# Substitutions in a minibinder against an archaeal subunit E domain protein

The target was a formylmethanofuran dehydrogenase subunit E domain-containing protein from unclassified Candidatus Bathyarchaeota, or possibly one domain of it.

Target sequence: MQTIISKKLLEDAVRLHGHLGPFLVLGMRMSLRAKKILGEKPQKCEVETISSKPFLCVADGIKAVIGNDAVIVREGNGLSAKFSKADSKEVIVRVKKALVEKYAEGPWEKSEEYAYEVIQSDDEQLFEQSI

Starting sequence of the 91-residue minibinder: SEEEEREKIENAYFARFVIAIVRLENRAKAKGNQELLALVDETSEEARTAKAADDFKSTVLKFEKAAKEAKTAEEIRKLLEEILAYLEANQ

Here is the predicted structure of the unmutated complex.
Amino acid sequence: MQTIISKKLLEDAVRLHGHLGPFLVLGMRMSLRAKKILGEKPQKCEVETISSKPFLCVADGIKAVIGNDAVIVREGNGLSAKFSKADSKEVIVRVKKALVEKYAEGPWEKSEEYAYEVIQSDDEQLFEQSI
Amino acid sequence: SEEEEREKIENAYFARFVIAIVRLENRAKAKGNQELLALVDETSEEARTAKAADDFKSTVLKFEKAAKEAKTAEEIRKLLEEILAYLEANQ
């Protein structure tokens, strides 16, 4: 079953961030996937990604779902995030490397088009399988 | 399934529609125009409950282009009124 970003969540995220791009939407999708796996909204998230634009946009997408104070960004490769709930249960969500490269290397003029692509994608198209 | 694929496509077009309205909101805010902001609020409320019509995709693309081009308060107001009229006609 596909995870659907609500119209209100999309509005809130774009107002928070200032524009629509693929990493913003990936942040929202990663958080919604973690919520599904954990059974409730995560309380904290540690994002591991390259600490520069456009990768940092993912943090705003996550904040839109789980709250501003709940997100820490660490330097790393690719794009992954560890989501946790109050009882210390955790899940790691990893975006497929090829997708991160596609969106980071693509022309800025295609940013909104890429965002709509992420909106249309299934979790299996976006994320590495969990173990 | 064919139904799930249609829903994905419709969701993406609803997202374009929402973003077009947010663009107009940002311009209304930049102008400090409370009348336009009230119209934005009404239009956004109607858009959240909208259903796809036969001409939805082409209509959304038209509004997306118009929203990128609208600059004056009059252009923004007319576009918001056109969007709202479309939404009300397709409830």

The site comprised two helical stretches of the target, K7 to R15 and E112 to Q120, bordered by loop residues including M1, I4, I5, L20 and D122. The binder faced it mainly with helices 1 and 2.

Every binding outcome here rested on assessing the interface of a predicted structure, so neither structures nor outcomes were measured. Each round began from the parent sequence, the best design up to that point.

Round 1. E to K at position 81 reversed a charge on binder helix 4, where the glutamate had no stable target contact. Predicted binding became neither stronger nor weaker, and the parent sequence stayed. The lysine also found no lasting partner, presumably lying too far from the interface to matter.

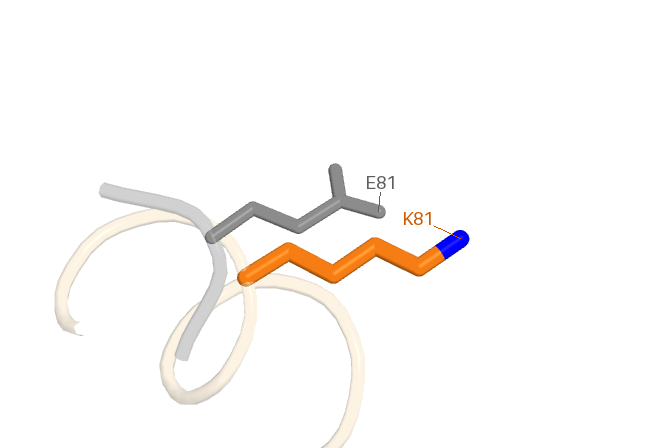
E to K at position 81, old side chain gray and new orange; target residues, blue in close-ups, were too distant to draw. Each close-up shows one of several predicted models, with close polar atoms joined by dashes; the text follows the consensus of the predictions, so the two can differ.

Round 2. N to F at position 11 (helix 1) came with A to W at position 47 (helix 2). The asparagine had grazed target I4, and the alanine backbone had hydrogen-bonded to target K7. The binder's predicted hold tightened, and both substitutions were carried forward. Binder F11 lay against target I5, S6, K7, L10 and I119, while W47 kept the backbone bond and added packing on K7. Binder V22 also reached target R15. More buried surface may have helped, but the round isolated neither substitution.

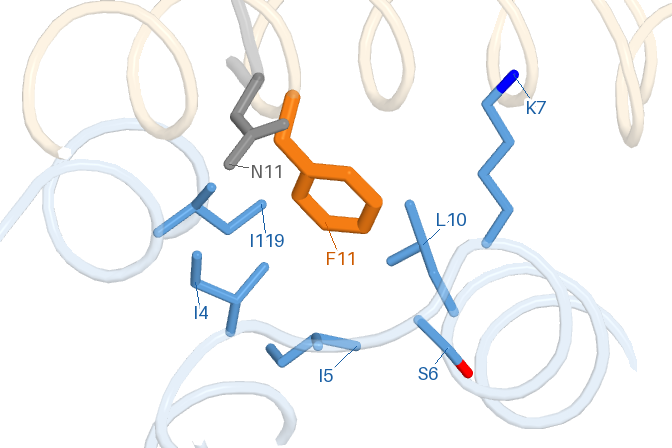
N to F at position 11, with target I4, I5, S6, K7, L10 and I119.

Round 3. I to D at position 9 replaced a helix 1 residue that only brushed target Q120. The variant was predicted to be a worse binder and was dropped. The aspartate hydrogen-bonded to Q120, and binder S44 and W47 to target E11, but binder V22 left target R15. The new bonds may not have repaid the lost packing and aspartate's poor fit to a helix.

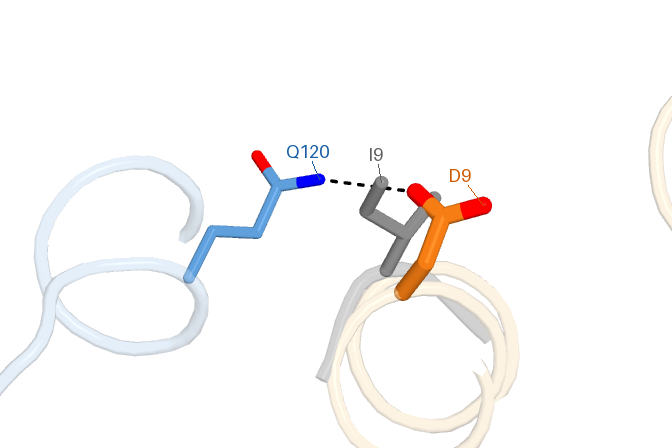
I to D at position 9, with target Q120.

Round 4. I to V at position 19 shortened a helix 1 side chain that rested on target V14 and L20. The expected effect was stronger binding, and valine entered the parent sequence. It kept only the L20 contact, but binder A15 gained packing on target L10, and binder R16 a salt bridge to target E113. The altered shape may have let the helix settle more favorably.

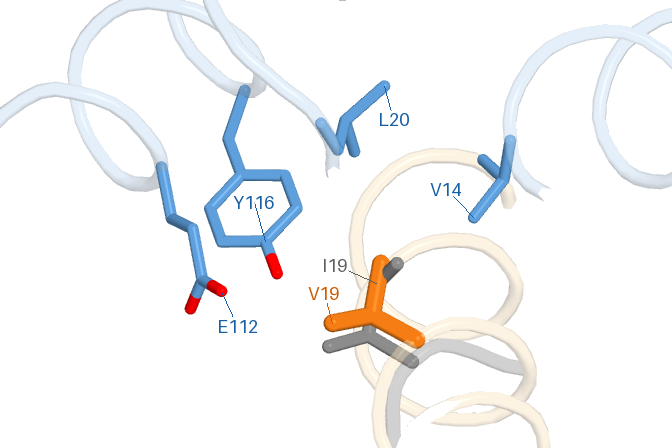
I to V at position 19, with target V14, L20, E112 and Y116.

Round 5. The substitution was S to L at position 44, on helix 2, where serine had hydrogen-bonded to target R15. The modelled hold was tighter, so leucine was kept. It lay across target E11 and R15, and binder D41 formed a salt bridge with R15. Binder A15 and W47 lost packing on target L10 and E11, respectively. Leucine probably covered the nonpolar stems of the two charged side chains better than the short serine could.

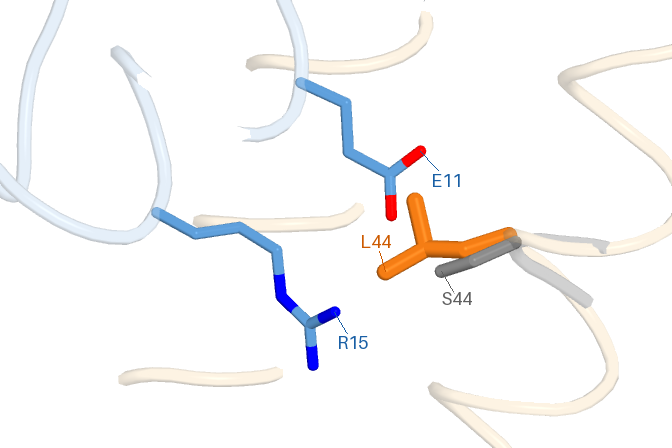
S to L at position 44, with target E11 and R15.

Round 6. E to H at position 5 removed a helix 1 carboxylate that sat near the similarly charged target D122. The prediction marked this as probably neutral, and it was not adopted. Histidine just reached target Q120. Binder I9 and V19 gained packing on target Q120 and V14, respectively, while binder K8 came near target R29. One repulsion may simply have been exchanged for another.

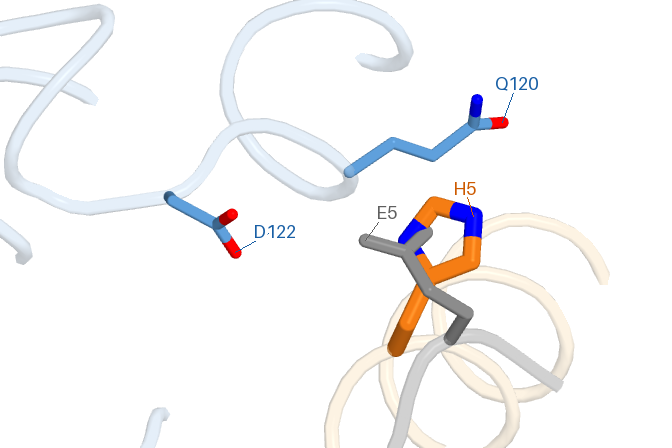
E to H at position 5, with target Q120 and D122.

Round 7. V to H at position 19 put a polar ring where valine had leaned on target L20. Binding was expected to be about as strong as before, and valine stayed. The new histidine contacted the target's H19, L20 and E112 and hydrogen-bonded to the L20 backbone. The cost of partly burying a polar group may have cancelled those gains. Since the larger ring was tolerated, size alone did not explain valine's advantage over isoleucine.

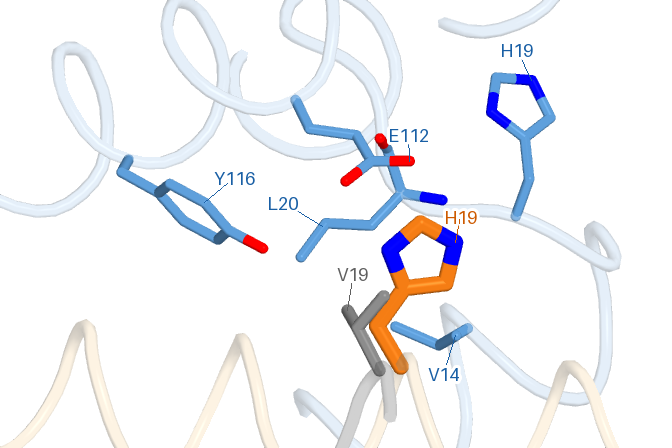
V to H at position 19, with target V14, H19, L20, E112 and Y116.

Round 8. V to R at position 18 replaced a helix 1 residue seated against target L10 and E11. The computed hold loosened, and the parent sequence stood. Arginine formed a salt bridge with E11 but gave up L10. Despite some new packing elsewhere, binder V22 lost target V14, and binder E25 and D41 both lost their bridges to target R15. A long cation near R15 plausibly disrupted more pairing than it supplied.

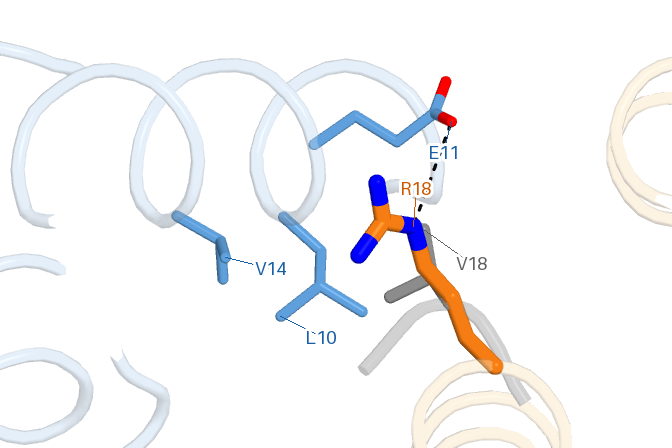
V to R at position 18, with target L10, E11 and V14.

Round 9. K to Y at position 8 exchanged a helix 1 lysine that lay against target Q120 and formed a salt bridge with D122. The result was a worse predicted binder, so lysine was retained. Tyrosine preserved only the Q120 packing, which pointed to the missing charge pair as the likely cost.

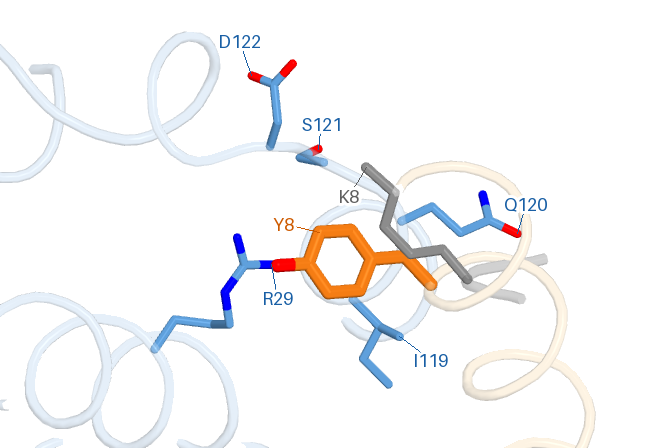
K to Y at position 8, with target R29, I119, Q120, S121 and D122.

Round 10. W to E at position 47 replaced a residue that covered target K7 and L10 and bonded to K7 through its backbone. Computed binding was essentially unchanged, and tryptophan stayed. The glutamate sat near the like charge of target E11, and the backbone bonds from binder positions 47, 48 and 50 to K7 disappeared. Binder F14 gained packing on target L10 and E11, but the contacts did not fully explain the tolerance.

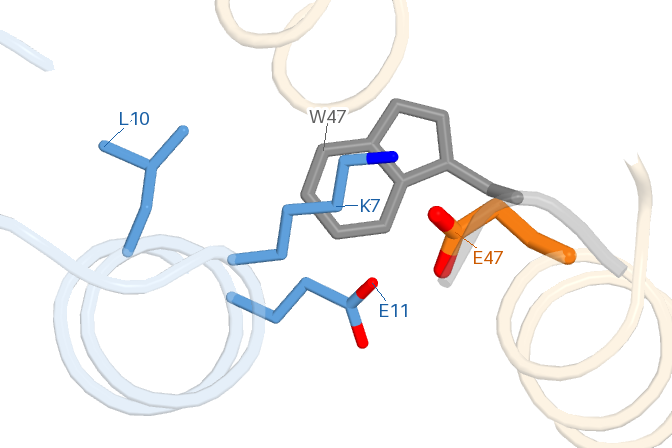
W to E at position 47, with target K7, L10 and E11.

Round 11. E to M at position 4 was paired with F to D at position 14, both on helix 1. The glutamate had skimmed target M1, and the phenylalanine had rested on target K7. The predicted hold was far looser, and neither was kept. Methionine packed against M1, while aspartate hardly reached target L10. Binder F11 and R48 lost their contacts with K7, although binder A15 and V18 gained packing. Trading an interface ring for a short charged group seemed the likelier cause, but the effects were not separated.

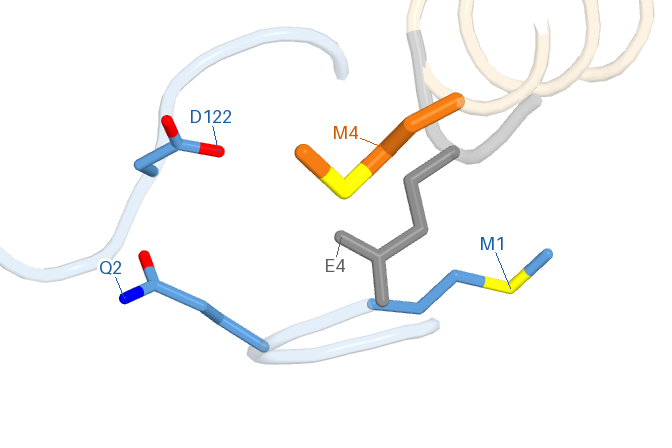
E to M at position 4, with target M1, Q2 and D122.

Round 12. E to T at position 4 came with D to Q at position 41. Binder E4 had lightly touched target M1, and D41, on helix 2, had paired with target R15. The variant was modelled as a worse binder and set aside. Threonine made no consistent contact, and glutamine only grazed R15. Losing the salt bridge may have outweighed new packing by binder A15 and V19, though threonine could also have contributed.

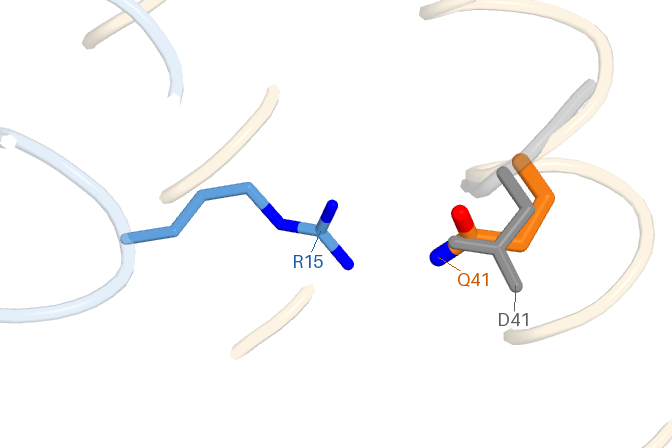
D to Q at position 41, with target R15.

Round 13. F to Y at position 14 accompanied L to H at position 44. The phenylalanine had lain on target K7, and the leucine on target E11 and R15. The expected effect was neither stronger nor weaker binding, leaving the parent sequence in place. Both new residues kept those contacts, and histidine added hydrogen bonds to E11 and R15. Preserved packing probably accounted for the result, unless opposing effects cancelled.

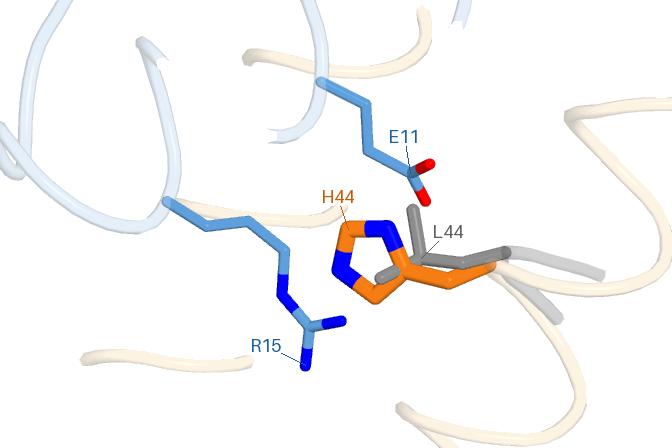
L to H at position 44, with target E11 and R15.

Round 14. A to R at position 15 lengthened a helix 1 side chain that sat against target Y116. The modelled hold became far looser, and alanine was retained. The complex could not be predicted with confidence, so no new contacts could be assigned. A long, charged side chain probably could not fit where the helix ran so close to the target.

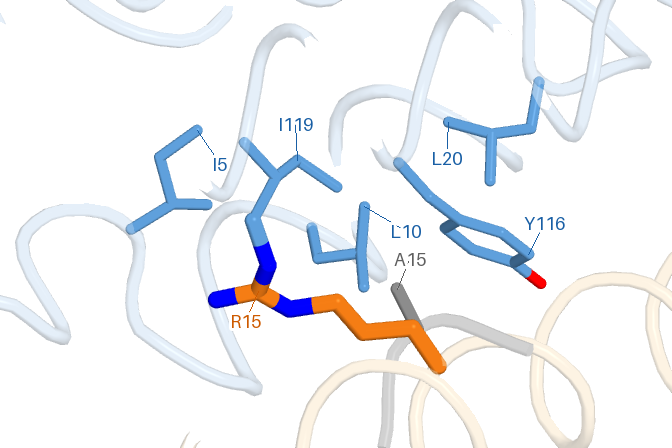
A to R at position 15, with target I5, L10, L20, Y116 and I119.

Round 15. E to D at position 4 shortened the acidic residue that brushed target M1. The substitution was predicted to be neutral and was not carried forward. Aspartate had no persistent target contact, suggesting that the light touch on M1 had contributed little.

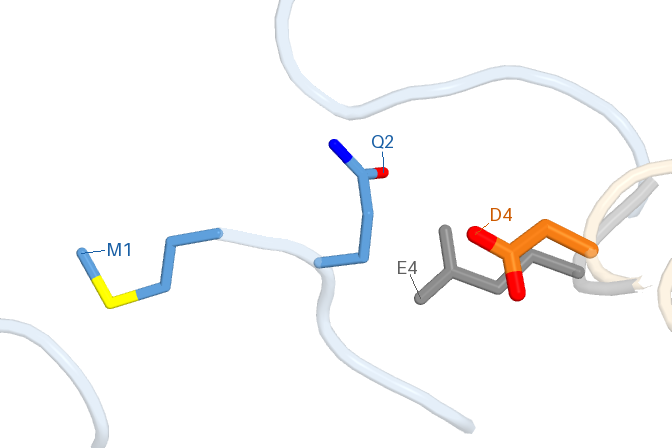
E to D at position 4, with target M1 and Q2.

Round 16. T to E at position 49 added a charge on helix 2, where threonine made marginal contact with target K7. Predicted binding strength stayed about the same, as threonine did in the parent sequence. Glutamate likewise only skimmed K7, apparently too poorly placed to form a salt bridge.

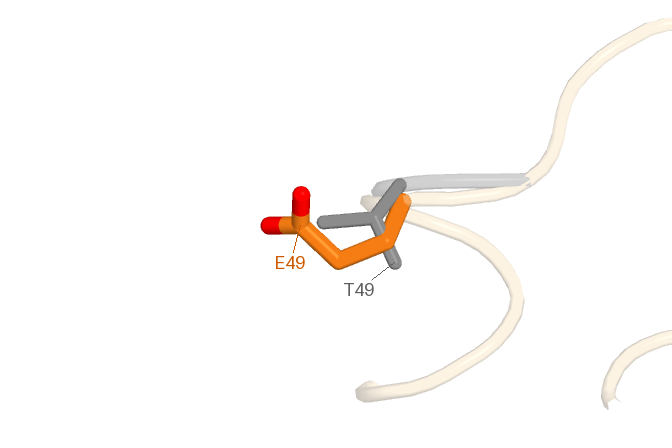
T to E at position 49, with no target residue near enough to draw.

Round 17. A to M at position 15 put a flexible, nonpolar chain in place of the methyl group facing target Y116. The computed hold was much looser, and the variant was dropped. Methionine reached target L10, L20, Y116 and I119, but binder R48 lost its backbone bond to target K7. Together with the arginine result, this suggested a limit on bulk regardless of charge, with the extra contacts reflecting crowding.

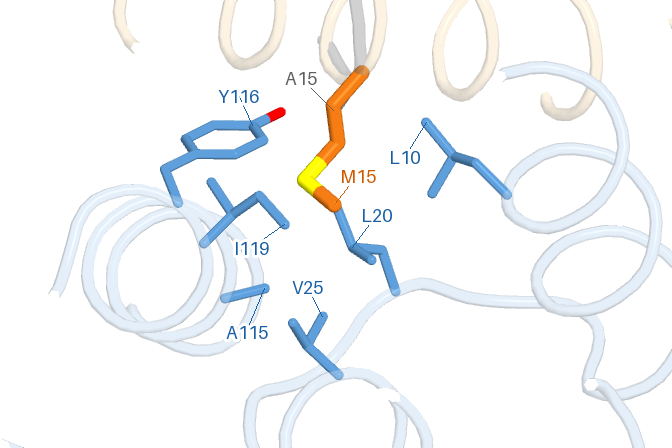
A to M at position 15, with target L10, L20, V25, A115, Y116 and I119.

Round 18. F to N at position 11 restored the starting residue where phenylalanine had spread over target I5, S6, K7, L10 and I119. The variant was predicted to be a better binder and became the parent sequence. Asparagine packed against target I4 and I119 and hydrogen-bonded to the I5 backbone. Binder E7, K8 and A12 gained contacts with target M1, S121 and Y116, respectively, while binder V18 lost target L10. A small amide probably suited the loop backbone better than a ring. This hinted that W47 had supplied the gain in round 2, although the surrounding sequence had since changed.

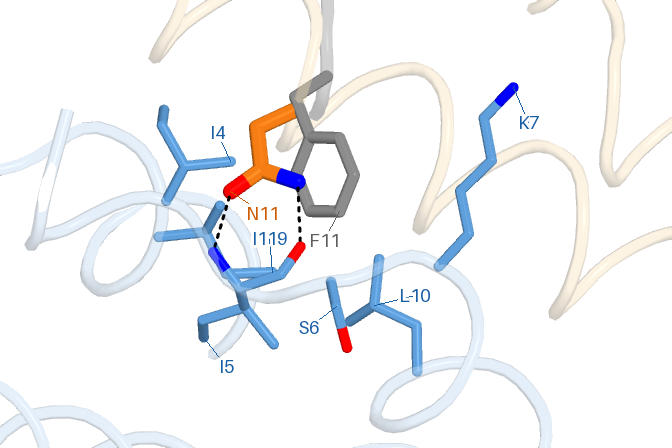
F to N at position 11, with target I4, I5, S6, K7, L10 and I119.

The round 18 design was the best overall, with a confidently modelled interface and far better predicted binding than the start. It carried I to V at position 19, S to L at position 44 and A to W at position 47.

Final sequence: SEEEEREKIENAYFARFVVAIVRLENRAKAKGNQELLALVDETLEEWRTAKAADDFKSTVLKFEKAAKEAKTAEEIRKLLEEILAYLEANQ

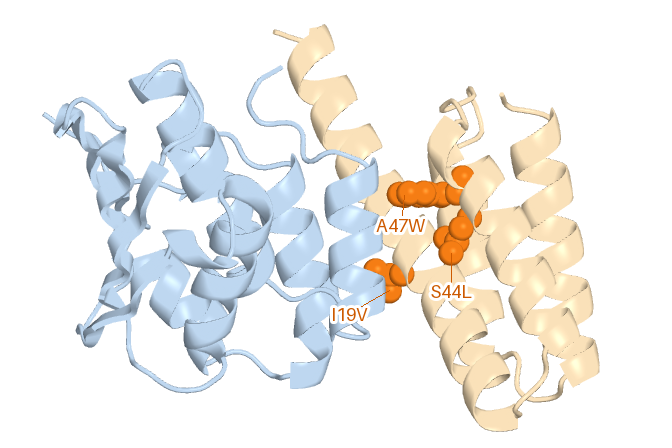
The final complex, target pale blue and binder pale orange, with side chains that differ from the start as orange spheres.

The predictions favored a binder with compact side chains where helix 1 met the target's nonpolar surface. Binder A15 sat against target L10 and Y116, and both larger replacements were heavily penalized. Valine was preferred to arginine at position 18 and to isoleucine at 19, where histidine was tolerated. Position 11 favored asparagine bonded to the target backbone. Position 14 appeared to suit an aromatic ring against target K7, though it was only varied alongside other substitutions.

On helix 2, the predictions favored a residue at 44 large enough to cover the stem of target R15. Binder W47 lay on target K7, but glutamate there did about as well. Salt bridges ringed this core. Binder K8 with target D122 had the clearest support, followed by binder D41 with target R15. Those from binder R16, R23, E25 and R48 to target E113, E112, R15 and E11, respectively, were not tested directly. The main things to avoid were bulk at 15, arginine at 18, aspartate at 9 and probably 14, and loss of the charge at 8 or possibly 41.